# Editing a minibinder against a PTS EIIA domain

The target is a PTS EIIA type-2 domain-containing protein from Enterocloster clostridioformis.

Target sequence: MKQIRKKKMRRIAAKTELSAYQLFHSSLVYHFPERTHKRELISFLCARLEEAGYVTEDYEQTVLDREETTSTVLELGVAIPHGAAFCVCHPVIAAAILEEPVDWGRDRRVDRIFLLALNLDERLKAKGQIIRFYSAIVTLLDDEEAYEEFRRLKGQEEIADYLNSMVKGDRKV

Starting binder sequence: MSKIERDRKYLISLFKKAEKDPKYDKELVDAYRDMLKNADTNSDKRKLVDVARKYGKKQSKEVKVALIAVNVEVLQ

The predicted pose of the binder on its target:
């Protein structure tokens, strides 16, 4: 009992230290079992980030403005919406997992959305996590087996841990 | 050097690692870097994404990573 509690406290402390540089959190992975729409989904994710203190109230409009310039749709049902860096207080990525794909423009539908709230902080660039995230996206889009492995994950914590391991260099690509 | 110039220089440097790849398309990458240097309007920014979407699939992993970085970090 005492050894188990002590080990749990060390795990929490280590997780707290890592969260200072952690892009993904289980509380920011959202499952959408019912149909939604692009603007609704962006508003939902931005509201969650604002409530948690990651972005300012102006952030949502900057994401919408960016999407109007050109769609952030990629391949294989993936989109990477993002907004203005000056609205980001703490860098983070929110993930949305949709059962019903949603139109994201350019005649494409998406069911995996990564809302990138990124401040181009020198610390994040020095640690390479942002570049590793872009590398992880390329890997998932180029490797059907890796992408299907990701799609089979069901739990919020499972998904957040998987994504964090990819950006921290724990998973070879 | 201003922050904007520094950011664009960093992004341009991401293409350098791809030069050893047999898939490296020097003409395309050089043209894209010129577009990036001169991009100002929403129309310019739209062209950056459109070119990446149309021609990026055949490019090396390092070029694809750089193209995503431009999408996220220049287009806000």
């Amino acid at each position: 009992m005492k050894q188990i509690r002590k080990k749990k406290m060390r795990r929490i402390a280590a997780k707290t230290e890592l969260s200072a540089y952690q892009l993904f959190h289980s509380s920011l992975v959202y499952h959408f079992p019912e149909r939604t729409h692009k603007r609704e989904l962006i508003s939902f994710l931005c509201a969650r980030l604002e409530e948690a203190g990651y972005v300012t109230e102006d952030y949502e409009q900057t994401v919408l403005d960016r999407e109007e310039t050109t769609s952030t749709v990629l391949e294989l049902g993936v989109a990477i919406p993002h907004g203005a860096a000056f609205c980001v207080c703490h860098p983070v990525i929110a993930a949305a997992i949709l059962e019903e794909p949603v139109d994201w423009g350019r005649d494409r539908r998406v069911d995996r959305i990564f809302l990138l709230a990124l401040n181009l902080d020198e610390r994040l660039k020095a640690k390479g996590q942002i570049i590793r995230f872009y590398s992880a996206i390329v890997t998932l889009l180029d490797d059907e087996e890796a992408y299907e492995e990701f799609r089979r994950l069901k739990g919020q914590e499972e998904i957040a841990d998987y994504l964090n391991s990819m950006v921290k260099g724990d998973r070879k690509v | 050097m201003s922050k904007i110039e520094r950011d664009r220089k960093y992004l341009i440097s991401l293409f350098k690692k791809a030069e050893k790849d047999p898939k490296y398309d020097k003409e395309l990458v050089d043209a894209y870097r010129d577009m990036l240097k001169n991009a100002d309007t929403n129309s310019d920014k739209r062209k950056l994404v459109d070119v990446a979407r149309k021609y990026g699939k055949k490019q090396s992993k390092e070029v694809k990573v750089a193209l995503i970085a431009v999408n996220v970090e220049v287009l806000q």

All structures and binding effects described here were computed, and none was measured.

1. The first trial was L14W/V65D/V72L. Leu14, in the binder's first helix, rested on target Ile131. In its fourth helix, Val65 lay against target Tyr134, Ser135 and Val138, and Val72 against His82, Leu116 and Tyr134. The variant was predicted to be strongly detrimental, with no reliable binding pose. Burying a charged aspartate is costly, but either larger side chain could also have crowded the interface.

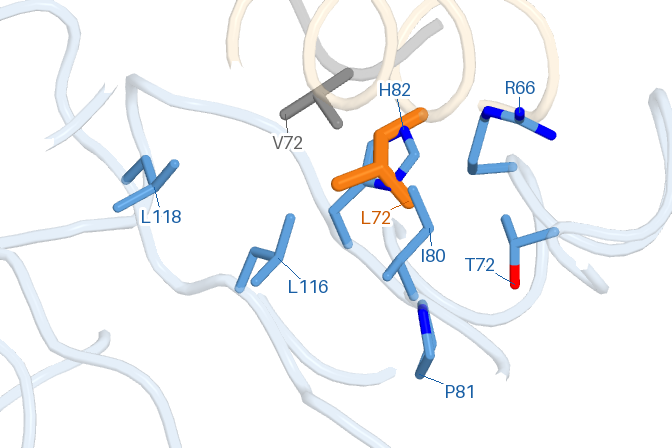
V72L, overlaid on the baseline pose near target His82 and Leu116, with the old side chain gray, the new one orange and target residues blue. Only one of the repeated predictions is pictured each time, with dashes for its possible hydrogen bonds; the text follows the consensus of the predictions, so the two can differ.

2. Next came R53P/K61R/E73H. Arg53, in the binder's third helix, hydrogen-bonded to the backbone of target Val73 and leaned on Arg106. In the fourth helix, Lys61 bonded to target Ser135 and Thr139, and Glu73 to Tyr134. With these edits in place, the binder underperformed the baseline in the prediction. Arg61 and His73 still bonded to those partners, but Pro53 lost the Val73 bond and only grazed Arg106. Since proline also disrupts helices, it was the likeliest cause.

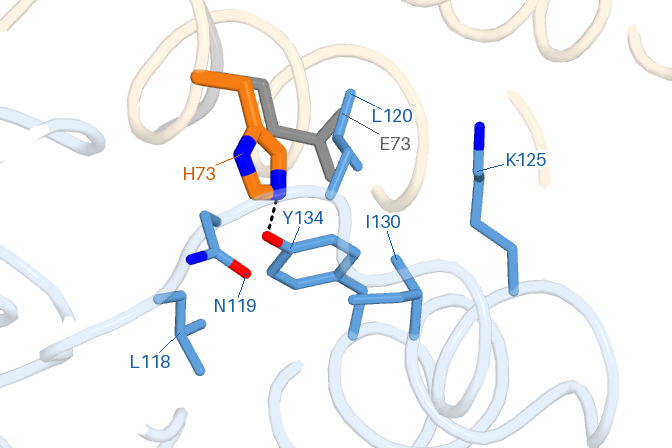
E73H beside target Leu120 and Tyr134.

3. V65D/E73R replaced the binder valine lying on target Tyr134, Ser135 and Val138, and the glutamate touching Leu120 and Tyr134. Predicted affinity was far below the baseline's, and no convincing complex formed. Both variants containing Asp65 had now lost their pose, suggesting that this largely nonpolar patch rejects a carboxylate, though the edit was never tested alone.

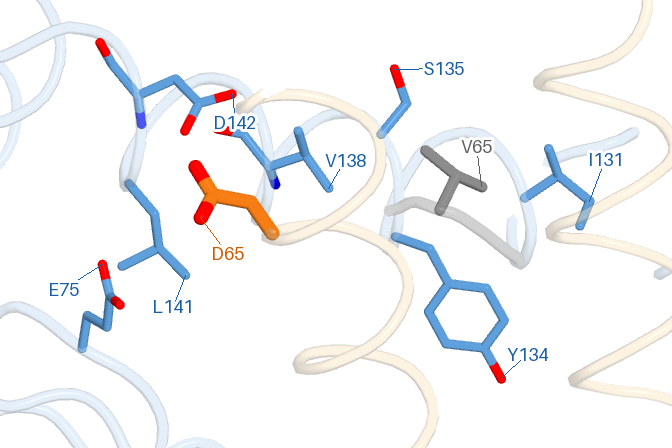
V65D, overlaid on the baseline pose near target Tyr134, Ser135 and Val138.

4. L14V/K45I shortened the binder's contact with target Ile131 and replaced a third-helix lysine that brushed target Thr69. The computed verdict was strongly detrimental. Neither new residue held a steady contact, and the binder shifted, losing its third helix's hold on target Thr69 and Thr70. Valine and isoleucine both branch near the backbone and suit helices less well than the residues they replaced, which may have contributed.

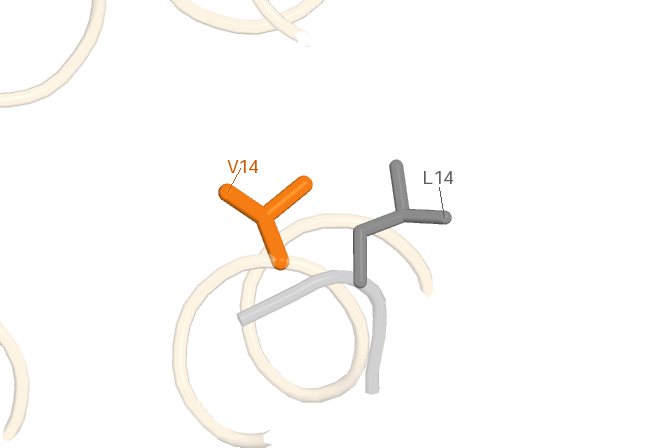
L14V, with no target residue near enough to be drawn.

5. D7E/Y10W enlarged first-helix residues that only skimmed target Leu120 and Ile131, respectively. With this pair in place, the modelled binder roughly matched the baseline, which was kept. Trp10 settled against target Lys127 and Ile131, while Glu7 stayed peripheral. Losses elsewhere, including binder Glu73's bond to target Tyr134, may have offset the added packing.

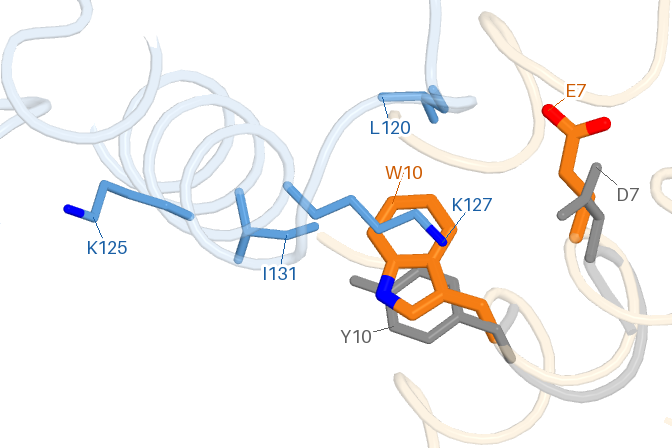
Y10W and D7E near target Leu120, Lys127 and Ile131.

6. R46E/E73S changed the binder's third-helix arginine, which bonded to the backbone of target Thr69, and the glutamate bonded to target Tyr134. Predicted affinity was similar to the baseline's, so neither edit was kept. Glu46 still rested on Thr69, Ser73 hardly reached the target, and binder Asp7 and Tyr10 gained packing on target Leu120. Neither original hydrogen bond appeared essential.

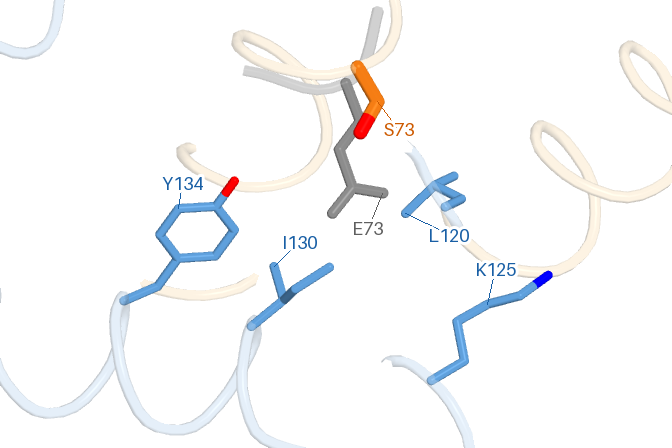
E73S near target Leu120 and Tyr134.

7. A69W/Q76Y introduced aromatic rings. Binder Ala69, in the fourth helix, touched target Tyr134, while the terminal Gln76 rested on target Ala84 and bonded to the backbone of Ala85. The variant was predicted to be detrimental. Trp69 also reached Ile131, and Tyr76 lay on target Arg66 and Ala84. However, the Ala85 bond disappeared, as did binder Leu75's backbone bonds to target Arg66 and His82. The extra packing perhaps failed to repay those losses.

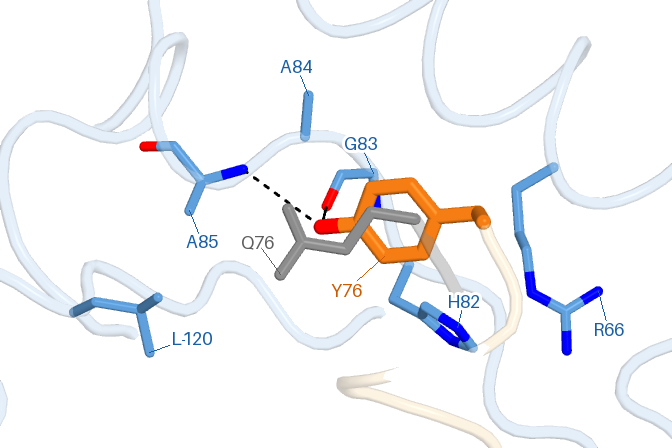
Q76Y near target Arg66, Ala84 and Ala85.

8. K61H/V65M/N71T altered the binder's fourth helix, where Lys61 bonded to target Ser135 and Thr139, Val65 sat on Tyr134 and Val138, and Asn71 bonded to Arg66 and His82. With these edits, the binder fell far short of the baseline in the prediction and had no dependable pose. Methionine is nonpolar, so position 65 may care about size as well as charge, although the shorter reach of His61 or Thr71 could equally be responsible.

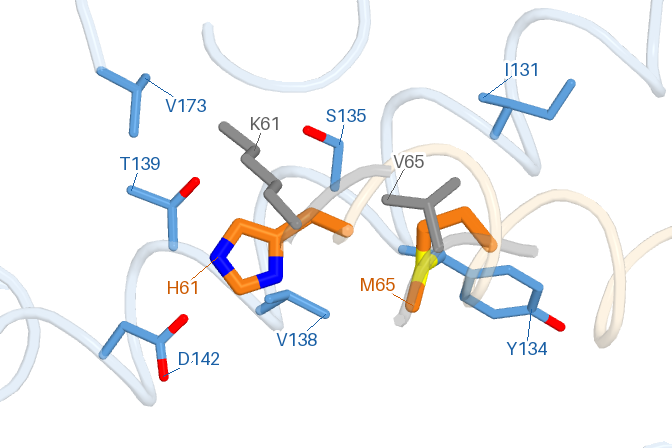
V65M and K61H near target Tyr134, Ser135, Val138 and Thr139.

9. Y10F/K61I/Q76K changed a binder tyrosine at the edge of target Ile131, the lysine bonded to Ser135 and Thr139, and the glutamine bonded to Ala85. Expected affinity was far lower than the baseline's, with no credible pose. Isoleucine's side chain cannot form hydrogen bonds, and Lys76 would bring positive charge near target Arg66. Either could explain the drop.

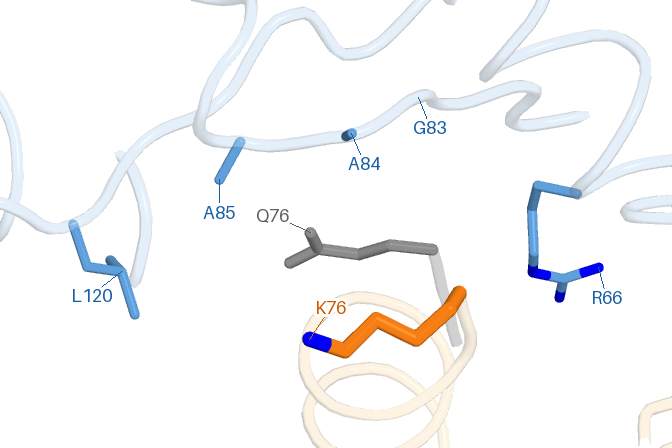
Q76K near target Arg66, Ala84 and Ala85.

10. K64R/L75I changed the fourth-helix lysine that touched target Val138 and formed a salt bridge with Asp142, and the tail leucine that lay on target Arg66. The computed effect was inconsequential, and the baseline stayed. Arg64 kept both interactions, and Ile75 kept the packing along with the backbone bonds to Arg66 and His82. Preserving charge at one site and nonpolar bulk at the other apparently sufficed.

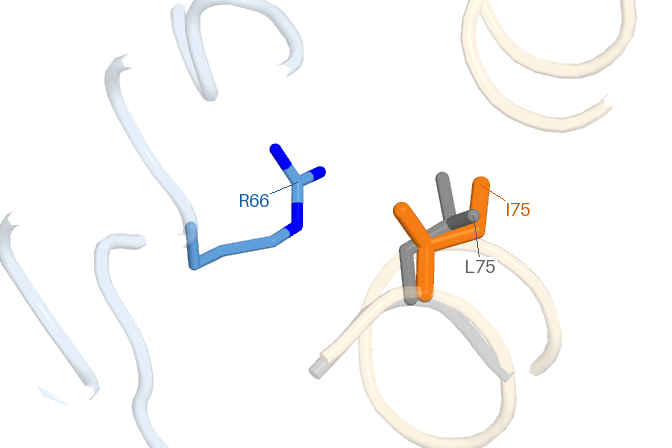
L75I beside target Arg66.

11. I68K/L75A replaced the binder's fourth-helix isoleucine, which sat against target Tyr134 and Ile137, and the leucine on target Arg66. With both in place, the binder was predicted to underperform the baseline badly, and it found no reliable pose. Lysine would put a charge among hydrophobic residues, while alanine would remove most of the tail residue's packing surface. Their effects could not be separated.

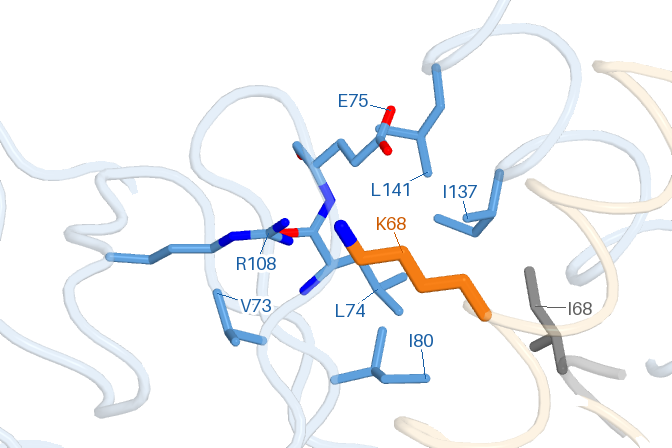
I68K, overlaid on the baseline pose near target Ile80, Ile137 and Leu141.

12. L14Y/V72T/E73D edited the binder's contact with target Ile131, its valine among His82, Leu116 and Tyr134, and its glutamate bonded to Tyr134. Modelled affinity was far below the baseline's, and the pose was unresolved. Threonine is shaped like valine but brings a hydroxyl, which may be unwelcome in that mostly hydrophobic pocket. The bulkier Tyr14 and shorter Asp73 were also possible causes.

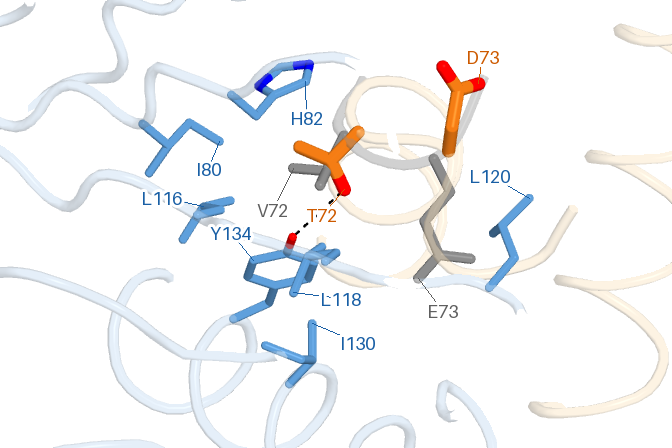
V72T and E73D near target His82, Leu116 and Tyr134.

13. A69E/Q76W revisited the binder alanine on target Tyr134 and the terminal glutamine on Ala84 and Ala85. The variant was predicted to be beneficial and became the baseline. Glu69 packed against target Ile131 and Tyr134, presumably through its carbon stem, and Trp76 spread across Arg66, Gly83, Ala84 and Phe86. Binder Arg46 gained a bond to target Glu68's backbone and packing on Thr70, although binder Asn71 lost its bonds. Trp69 had reached the same partners as Glu69 in trial 7, so contact there did not alone explain the gain.

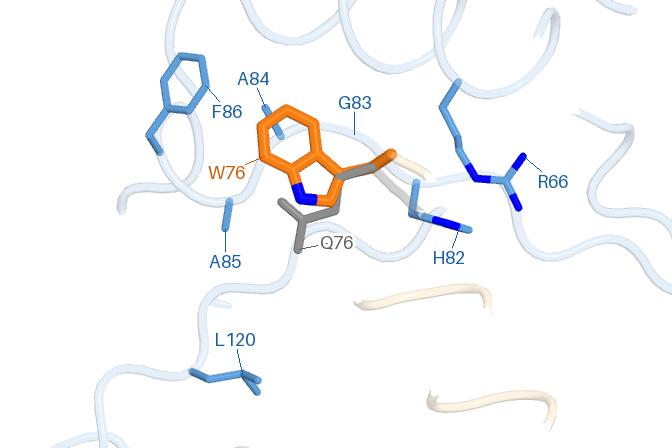
Q76W near target Arg66, Gly83, Ala84 and Phe86.

14. A66G/E73K/W76Q was built on that design. Binder Ala66 and Glu73, both in the fourth helix, had no steady target contact there, while Trp76 covered target Arg66, Gly83, Ala84 and Phe86. With these edits in place, the binder outperformed the baseline in the prediction and replaced it, retaining Glu69. Gln76 rested on Ala84 and Ala85 and recovered its bond to the Ala85 backbone, so the tryptophan was evidently dispensable. Gly66 and Lys73 stayed clear of the target, leaving any contribution from them unexplained by contacts.

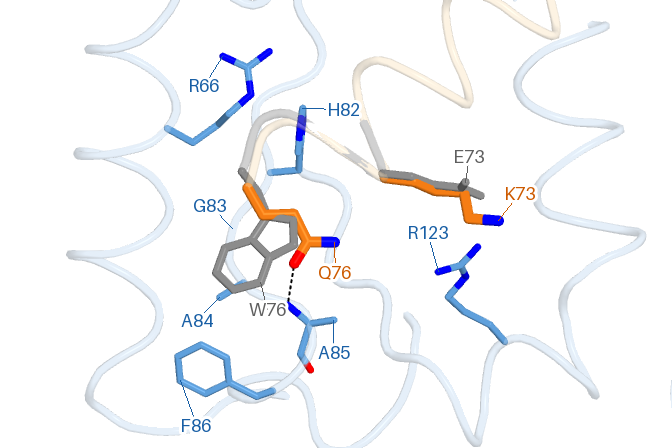
W76Q and E73K, with target Arg66, Ala84, Ala85 and Arg123.

15. R46D/Q76I replaced the binder arginine that now bonded to the backbones of target Glu68 and Thr69, and the glutamine bonded to Ala85. Predicted affinity dropped far below the baseline's, with no trustworthy pose. Neither new side chain could donate those hydrogen bonds. Glu46 had been tolerated in trial 6, however, so negative charge alone was an unconvincing explanation. Aspartate's shortness, Ile76 or the changed baseline may have mattered.

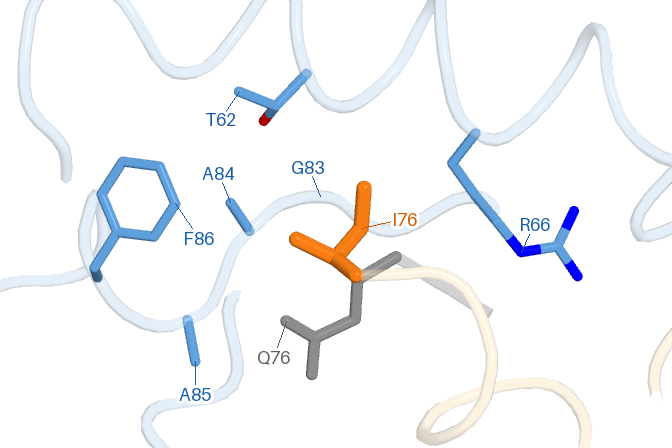
Q76I near target Arg66, Ala84 and Ala85.

16. K64N/V72I/L75V changed the binder lysine paired with target Asp142, the valine among His82, Leu116 and Tyr134, and the leucine on Arg66. The computed verdict was strongly detrimental, again without a settled pose. Asparagine cannot make the salt bridge that arginine had preserved. Ile72 may also have overfilled its pocket, and Val75 offered less surface than leucine or isoleucine.

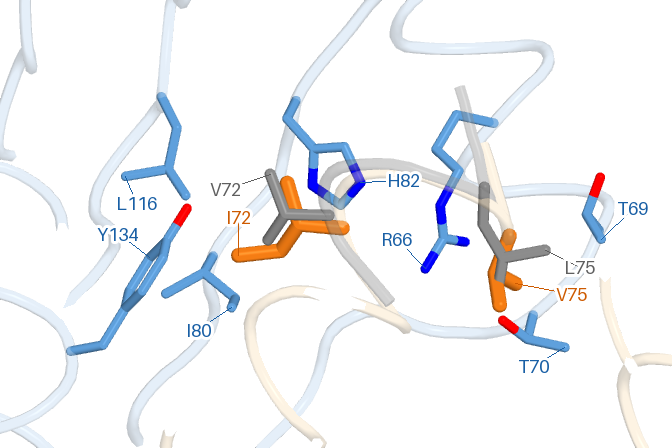
V72I and L75V, overlaid on the baseline pose near target Arg66, His82, Leu116 and Tyr134.

17. K73E/L75R reverted a binder residue that had no steady target contact and replaced the leucine on target Arg66. With this pair in place, the modelled binder greatly underperformed the baseline. It shifted, bringing Arg75 onto target Val138 and pulling binder Lys45 and Arg46 out of their packing on target Thr69. Glu73 remained out of contact and had been tolerated in earlier baselines, so repulsion between Arg75 and target Arg66 was the more plausible cause.

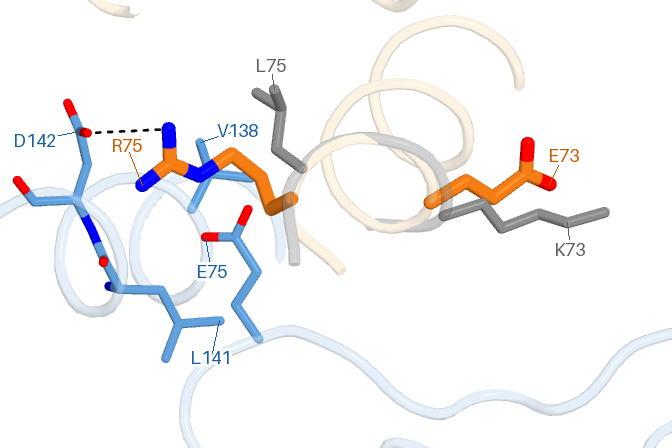
L75R and K73E, with target Val138, Leu141 and Asp142.

The best design was the one from trial 14, carrying A66G/A69E/E73K relative to the start. It was predicted to bind far better than the starting binder, with a confidently modelled interface.

Final binder sequence: MSKIERDRKYLISLFKKAEKDPKYDKELVDAYRDMLKNADTNSDKRKLVDVARKYGKKQSKEVKVGLIEVNVKVLQ

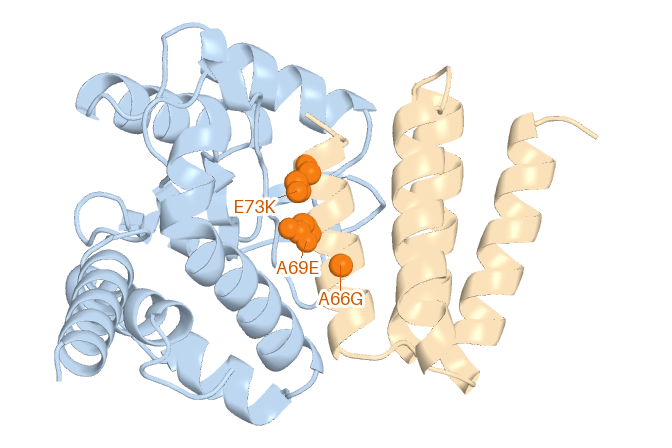
The whole final complex, with the target pale blue, the binder pale orange and side chains differing from the start as orange spheres.

Because the edits came in groups, the preferences at individual positions are inferences. The predictions favor a binder whose fourth helix covers target Tyr134 and its neighbors with compact nonpolar side chains: Val65, Ile68 and Val72. Every variant that changed one of these lost its pose. Beside them, Glu69 reached target Ile131 and was present in both improved designs.

Around that core, the predictions favor a long hydrogen-bond donor at binder position 61, best lysine, for target Ser135 and Thr139, and lysine or arginine at 64 for Asp142. The tail suits leucine or isoleucine at 75 against target Arg66, and glutamine at 76 for the Ala85 backbone, with tryptophan an alternative. On the binder's third helix, Arg46 and Val49 engage target Thr69 and Thr70, Arg53 bonds to the Val73 backbone, and Asp50 and Lys57 pair with target Arg106 and Glu75.

The predicted outcomes argue against charge or extra bulk at binder positions 65 and 72, charge at 68, proline at 53, a small residue at 75 and positive charge in the tail. They also favor leaving binder Leu14 alone: it was not among the final contacts, yet every variant that replaced it fared far worse.